The target was a MerR family transcriptional regulator from Periweissella.

Target sequence: MEKEPVQYQLFRKIFSAERMVFRIGELSAMTGVSSRQLRYWEQKNYIQAMERGDEQAARSYRFREYARVMGIKYFQDQGYTLSASVKKINEYIDMANFVHVFVKEAIQTIEDYGDHIEIDLGWFDEATQQRLIAVQKDGKVTYKIIER

Starting minibinder sequence: DDEFREFLEALLEIADEFFKGFEELAESEDPDDDEKIDALVEILKKIFKQLVKVAKRSGGGGPMFMFEPAVAFENDPESFFYALMRFIERIRRQ

Here is the predicted structure of the unmutated complex.
Amino acid sequence: MEKEPVQYQLFRKIFSAERMVFRIGELSAMTGVSSRQLRYWEQKNYIQAMERGDEQAARSYRFREYARVMGIKYFQDQGYTLSASVKKINEYIDMANFVHVFVKEAIQTIEDYGDHIEIDLGWFDEATQQRLIAVQKDGKVTYKIIER
Amino acid sequence: DDEFREFLEALLEIADEFFKGFEELAESEDPDDDEKIDALVEILKKIFKQLVKVAKRSGGGGPMFMFEPAVAFENDPESFFYALMRFIERIRRQ
């Protein structure tokens, strides 16, 4: 995609916060949480609607709020109270965000050799010019160290 | 089970609709057509809804499978798209 500007530009427009938004009725239908409950959760600051220029405008939510609503519902279905469900989902989202940021910072390059993938994870030991490479093949990950 | 297989087949149909529409728009005279872009976004929402059904029926994953698409999308949409493409291809090979 990096070498095909049109496809890349289209991809970025589709996968953008500006377009991947949900009206409250749509969010309700997708999650099974009533619009009345969603408004209450927003009032309690358990979820956050997008800013509106007009109080009469329909409420809209970013994609991450769809995931938050699903998470709150998941824990409620397991028997947690609303406030406990919110606390658990916030802790879980924080952990998931940390993992994604760590992976993004750790991965330097990805090379696809067809039958396996090699992922450069950066310096294992910079003083000896050793790089740490993850090798993903057949659903398994192993590691090797190479000198550069 | 038959219901899980039906959910997977439905996912594949929606995914095919998305990728076909994506390629047609990318090759069109106006790839910036907002109405066509918004139509593709609506199909993508259907994919997410179907992924939830598949995840629920599989009996696995717990909270991570429910949140992973949204967390990945927020942090790195390109990696999310790649992961989604690979997941769909795995389903097709079955």

All structures and changes in binding described here were predicted by computer, and none was measured experimentally.

The first candidate combined G60D, E68Y and V71I, and it was computed to be neutral relative to the starting design, which remained the reference. In the binder's third helix, Glu68 had no lasting contact, whereas Tyr68 hydrogen-bonded to the target's His100. Nearby, Val71 had rested on the target's Ala96 and His100, and Ile71 leaned on Asn97 instead. Binder loop position 60 stayed clear of the target. A new hydrogen bond thus did not guarantee a better design.

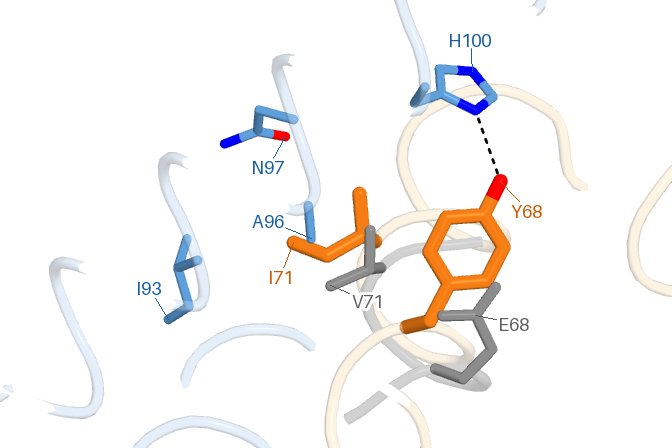
V71I and E68Y beside target Ala96, Asn97 and His100, with old side chains in gray, new ones in orange and target residues in blue. The close-ups each come from a single predicted structure, whose polar contacts are dashed; a bond that most other predictions lack is treated as absent in the text.

The single swap F81R, in the binder's fourth helix, was predicted to be severely damaging. Phe81 had lain against the target's Phe11 and Phe15, and with arginine there the binder could not be placed reliably. The likely reason was that this aromatic patch offered nothing to compensate for burying a charge.

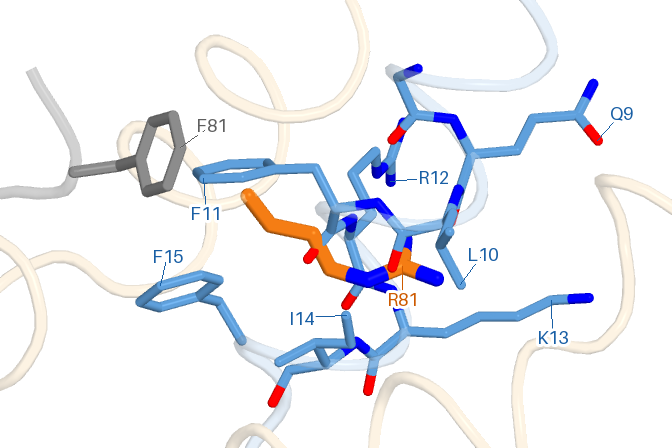
F81R, with the variant laid onto the earlier design's pose, near target Phe11, Ile14 and Phe15.

Together, E23D, D34E and E74M made no appreciable difference in silico and were not kept. Binder position 23 had no stable contact in either form. At the start of the second helix, Glu34 preserved the salt bridge that Asp34 had made with the target's Arg19, suggesting that charge mattered more than length. Met74 lay against the target's Arg64 as Glu74 had, while the binder's Phe67 lost contact with target Ala67.

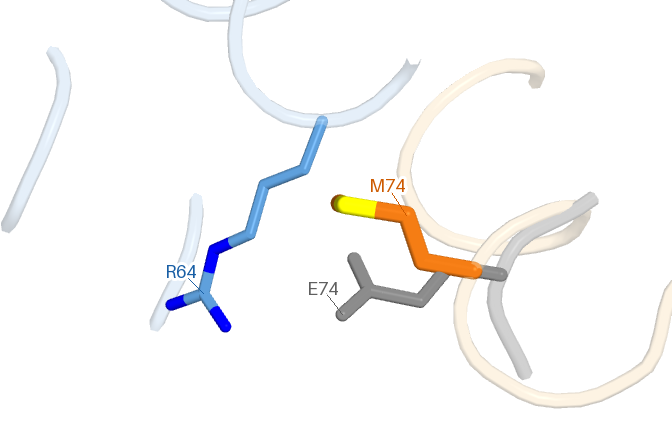
E74M next to the target's Arg64.

P69V, in the third helix, was predicted to be tolerated but brought no gain. Pro69 had only grazed the target's Phe63, whereas valine settled against it, and the binder's Met66 also reached target Tyr66. The extra nonpolar contact did not translate into an advantage, so the reference stood.

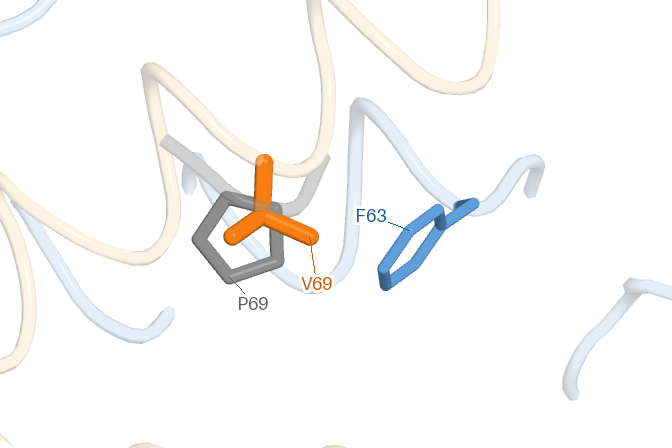
P69V next to the target's Phe63.

A candidate carrying K45R, F81M and R86K underperformed in silico. In the second helix, Lys45 had lain along the target's Met20, Phe22 and Glu26, forming a salt bridge to Glu26 and a hydrogen bond to the backbone of Val21. Arginine kept most of this, but the binder's Asp34 and Ile37 lost touch with target Arg19. Met81 still met the target's Phe11 and Phe15, though without an aromatic ring, and binder position 86 stayed out of contact. Either the shift along the second helix or the missing ring might have been responsible.

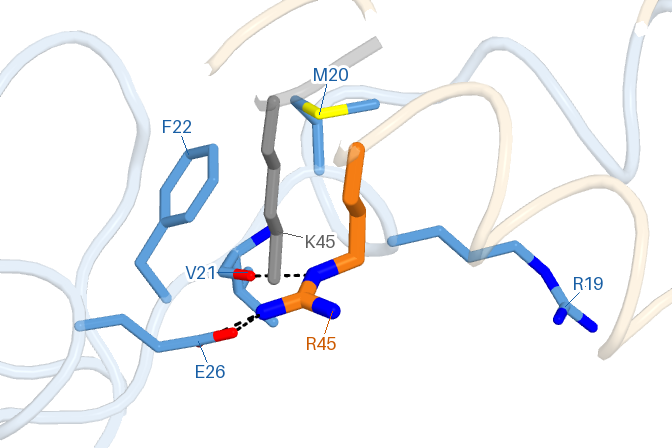
K45R among target Met20, Val21, Phe22 and Glu26.

The swaps L40V, K49N and V52F, all in the second helix, were computed to be favorable, and this candidate became the reference. Val40 retained the contact of Leu40 with the target's Ile14. Lys49 had simply rested on target Met30, while Asn49 did so and also hydrogen-bonded to target Tyr66. Val52 had hardly reached the target's Tyr66 and Met70, but the larger Phe52 pressed against Met70. A well-placed amide and a better-filled gap were both plausible contributors, although neither was tested alone.

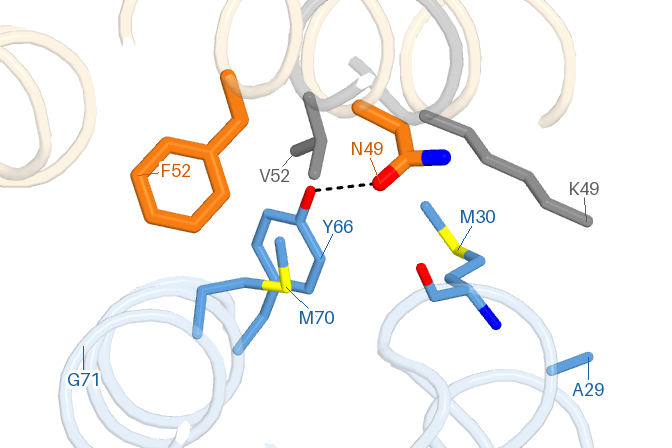
K49N and V52F facing target Met30, Tyr66 and Met70.

With F18Y, K45L and P63V, the design underperformed heavily in silico, and no dependable binding arrangement emerged. In the first helix, Phe18 had touched the target's Ile14 and Phe15, so tyrosine brought a hydroxyl to a greasy site. Leucine at binder position 45 could supply neither the salt bridge to target Glu26 nor the hydrogen bond to the Val21 backbone. Pro63, at the start of the third helix, had nestled against the target's Tyr74, Phe75 and Tyr92. Any of these disturbances could have mattered.

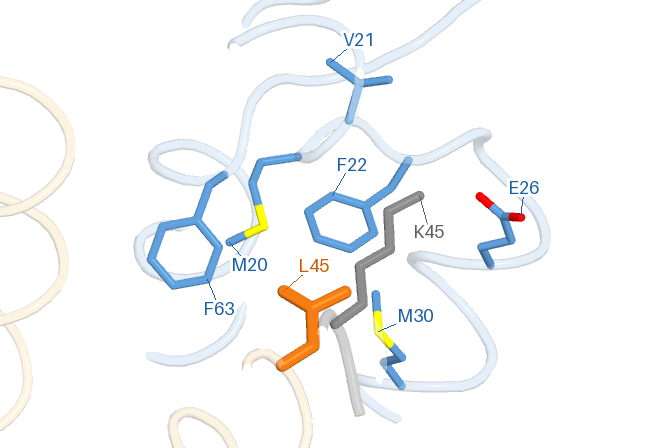
K45L with target Met20, Val21, Phe22, Glu26 and Met30.

The combination of E42Q, G60D and E74M was predicted to be advantageous and was adopted as the reference. In the second helix, Glu42 had sat close to the target's Glu26, one negative charge beside another, and Gln42 replaced that pairing with a hydrogen bond. Met74 gave up the glutamate's hydrogen bond to the backbone of target Arg64 but lay against both Phe63 and Arg64. Asp60 again made no lasting contact. Elsewhere, the binder's Asn49 gained hydrogen bonds to the target's Met30 and Tyr66. Since G60D and E74M had each appeared in neutral candidates, relief of charge repulsion was the most tempting explanation, though E42Q was not isolated.

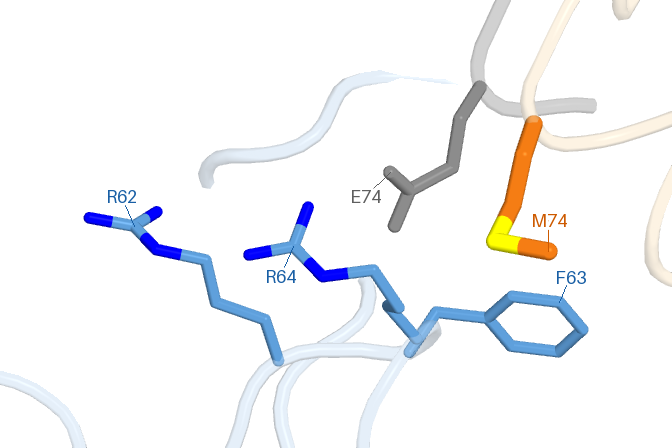
E74M beside target Phe63 and Arg64.

On its own, L44T was computed to be unfavorable. Leu44, midway along the second helix, had packed against the target's Phe15 and Met20. Threonine touched both too, but the hydrogen bonds from binder Gln42 to target Glu26 and from binder Asn49 to the target's Met30 backbone disappeared. A shorter, more polar side chain probably filled this hydrophobic site less well and altered how the helix sat.

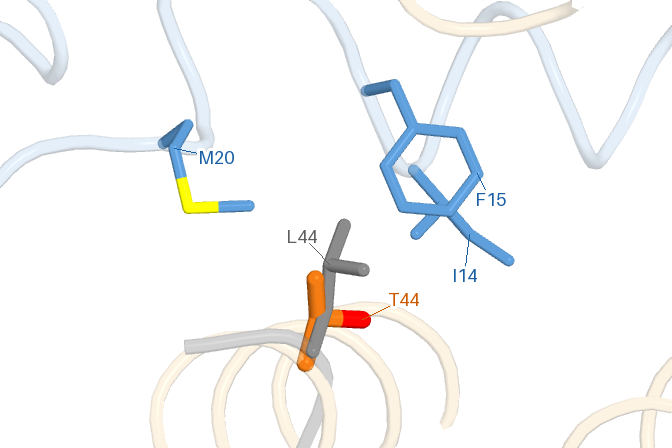
L44T among target Ile14, Phe15 and Met20.

The next candidate, with L25T, M66W and V71I, also underperformed the reference in silico. In the first helix, Thr25 touched the target's Leu10 as Leu25 had, and in the third, Trp66 took over from Met66 against target Tyr74. Ile71 kept the valine's contact with target Ala96 but not with Asn97. These modest differences did not clearly explain the decline.

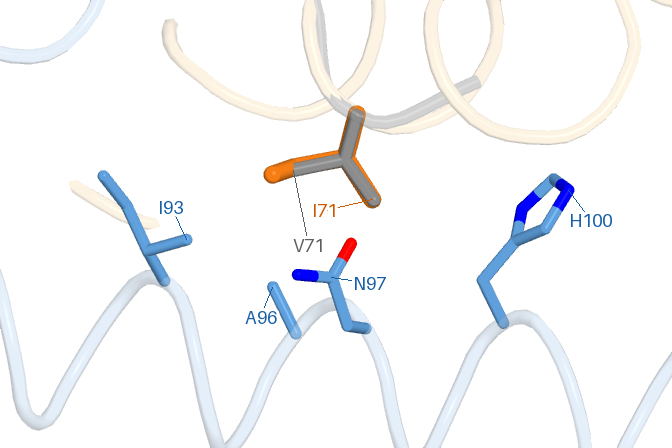
V71I near target Ala96, Asn97 and His100.

D38K, L44V and F81W together were computed to be strongly unfavorable. In the second helix, Asp38 had formed a salt bridge with the target's Arg19, whereas lysine carried the same charge as the arginine and scarcely reached it. Val44 still met target Phe15 and Met20, and Trp81 still met Phe11 and Phe15, but the binder's Pro77 lost its contact with Phe15. The broken salt bridge was an obvious suspect, yet a smaller residue at 44 and a bulkier one at 81 could also have spoiled the fit.

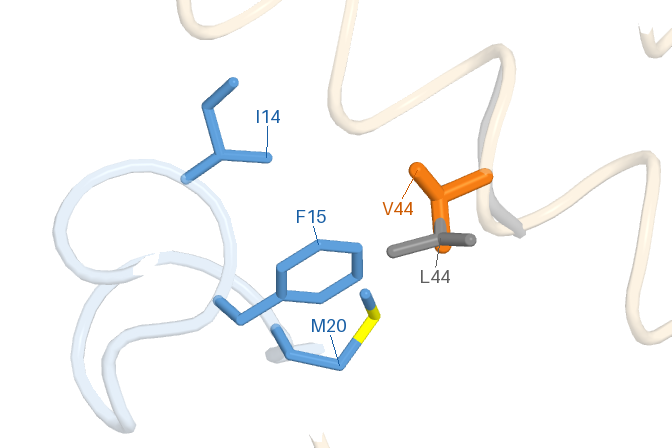
L44V among target Ile14, Phe15 and Met20.

A large loss was also predicted for V40I, N49Y and M66T. Ile40 stayed on the target's Ile14, as valine had. Tyr49 retained contact with target Met30 but lost all the hydrogen bonds that Asn49 had made to Met30 and Tyr66. Thr66 was left at the fringe of target Tyr74, which Met66 had packed against. The result was consistent with a need for a compact amide at 49, a longer side chain at 66, or both.

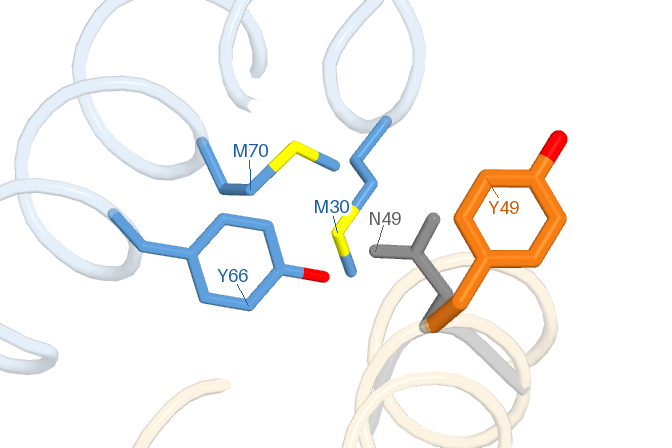
N49Y facing target Met30, Tyr66 and Met70.

The candidate bearing P31A, P63A and F67V was predicted to be damaging. In the loop after the first helix, Pro31 had touched the target's Val6, and alanine did not. Ala63 kept the proline's aromatic neighbors and added a hydrogen bond from its backbone to target Tyr74. In the third helix, Phe67 had fitted against the target's Gly71, Tyr74 and Ile89, whereas Val67 met Tyr92 and Ile93. The binder's Phe18 and Phe22 lost contacts as well, which suggested a wider shift in the interface.

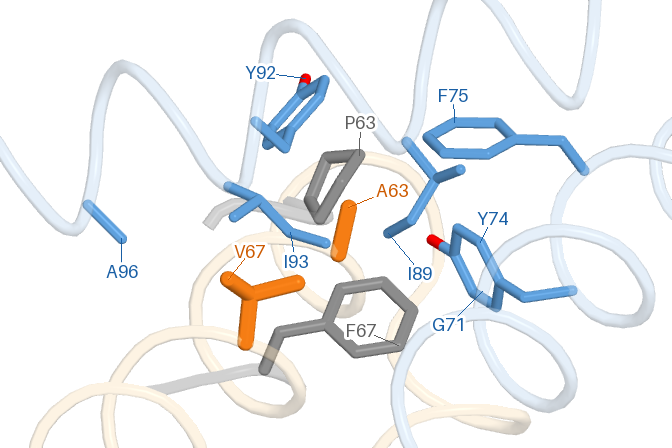
F67V and P63A near target Gly71, Tyr74, Phe75, Ile89, Tyr92 and Ile93.

F48L, F67W and P77V fell far below the reference in silico. In the second helix, Leu48 kept the phenylalanine's contacts with target Met20 and Phe63. Trp67 left the site that Phe67 had occupied and lay on the target's Ala67 and Met70. In the fourth helix, Val77 only brushed target Phe15, where Pro77 had packed. A glycine in a helix leaves a hollow that can take a ring, and tryptophan may have been too large for the one at target Gly71, although the other swaps could have shared the blame.

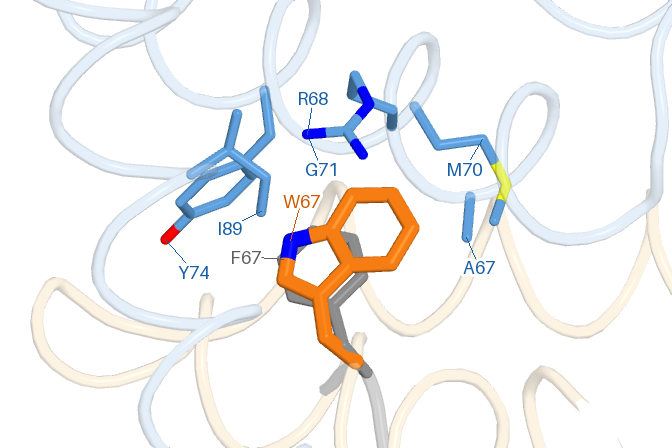
F67W near target Ala67, Met70, Gly71, Tyr74 and Ile89.

The set M66F, F67L and M74E was computed to be unfavorable. Phe66 kept the methionine's contact with target Tyr74 and added Gly71, while Leu67 lost both of those partners and touched Ala67, Ile89, Tyr92 and Ile93. Glu74 formed a salt bridge and a hydrogen bond with the target's Arg64 but gave up the methionine's contact with Phe63. The binder's Asn49 also lost part of its hydrogen bonding. The new salt bridge evidently did not offset the other changes.

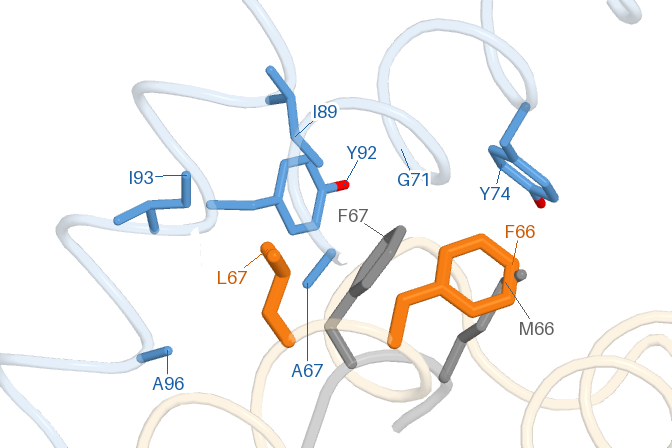
F67L and M66F near target Ala67, Gly71, Tyr74, Ile89 and Tyr92.

The lone swap V41Q outperformed the reference in silico and replaced it. In the second helix, Val41 had made only packing contacts, with the target's Ile14 and Arg19. Glutamine hydrogen-bonded to the target backbone at Lys13, Ile14 and Ser16, as well as to Arg19, and lay against Arg19 and Met20. This stretch was where a target helix gave way to a loop, and helix ends expose backbone groups that lack partners. The amide probably satisfied those groups, as valine could not.

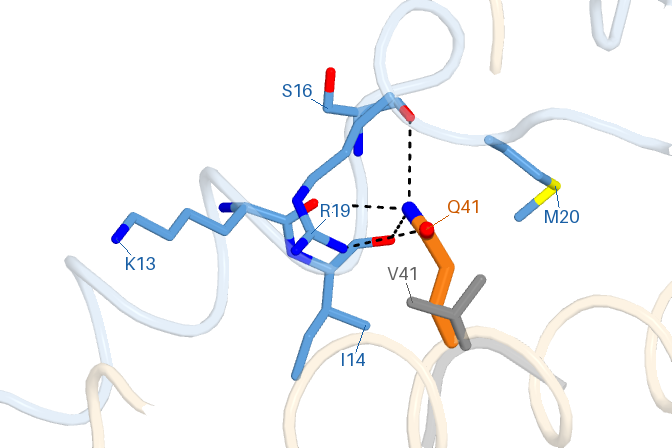
V41Q beside target Lys13, Ile14, Ser16, Arg19 and Met20.

D33N, D34E and V71I were predicted to be tolerated, without benefit, and were not carried forward. Binder loop position 33 had no lasting contact either way, and Ile71 rested on target Ala96 as valine had. Glu34 kept the aspartate's salt bridge to target Arg19 and added one to Lys13, but the binder's Asp32 lost its own bridge to Lys13. The lysine seemed merely to have changed partners.

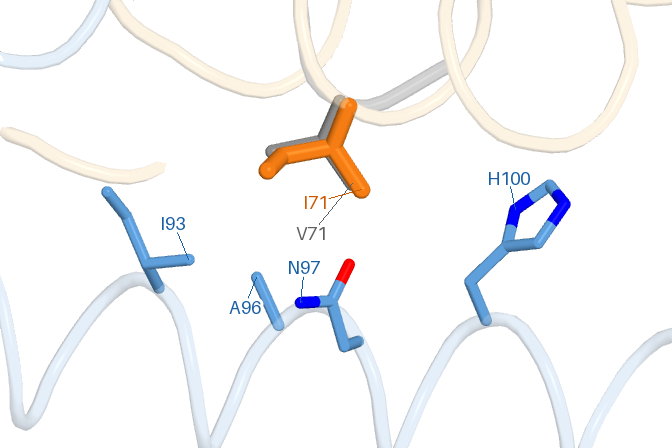
V71I near target Ala96, Asn97 and His100.

The best design overall was the one completed by V41Q, which also carried L40V, E42Q, K49N, V52F, G60D and E74M. It was computed to be far more favorable than the starting design, with a confidently predicted interface.

Final sequence: DDEFREFLEALLEIADEFFKGFEELAESEDPDDDEKIDAVQQILKKIFNQLFKVAKRSGDGGPMFMFEPAVAFMNDPESFFYALMRFIERIRRQ

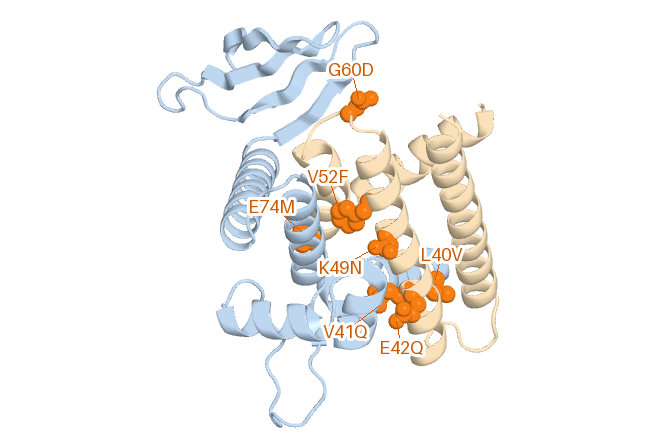
The whole final complex, with the target in pale blue, the binder in pale orange and side chains that differ from the start as orange spheres.

The predictions favored a binder that covered the target's hydrophobic surface with closely fitting side chains. Around target Phe11, Ile14, Phe15 and Met20, that meant Phe81 and Leu44, supported by the binder's Phe18, Phe22 and Phe73. On the adjoining surface, the binder's Phe52 met target Tyr66 and Met70, while its Pro63, Met66 and Phe67 gathered around target Tyr74. Every candidate that replaced Phe67 fared worse, though always with other swaps present.

Among polar contacts, the predictions favored amides in the second helix. The clearest case was Gln41, facing the target's exposed backbone. Gln42 beside target Glu26 and Asn49 beside target Met30 and Tyr66 arrived in improved combinations. The best design also kept acidic residues at binder positions 34 and 38 for target Arg19, and Lys45 for target Glu26.

The predictions argued most directly against arginine at binder position 81 and threonine at 44. Less certainly, they discouraged placing like charges near target Arg19 or Glu26 and removing the hydrogen bonds at binder positions 45 and 49. Extra contacts from binder positions 34, 68 and 69 brought no computed gain.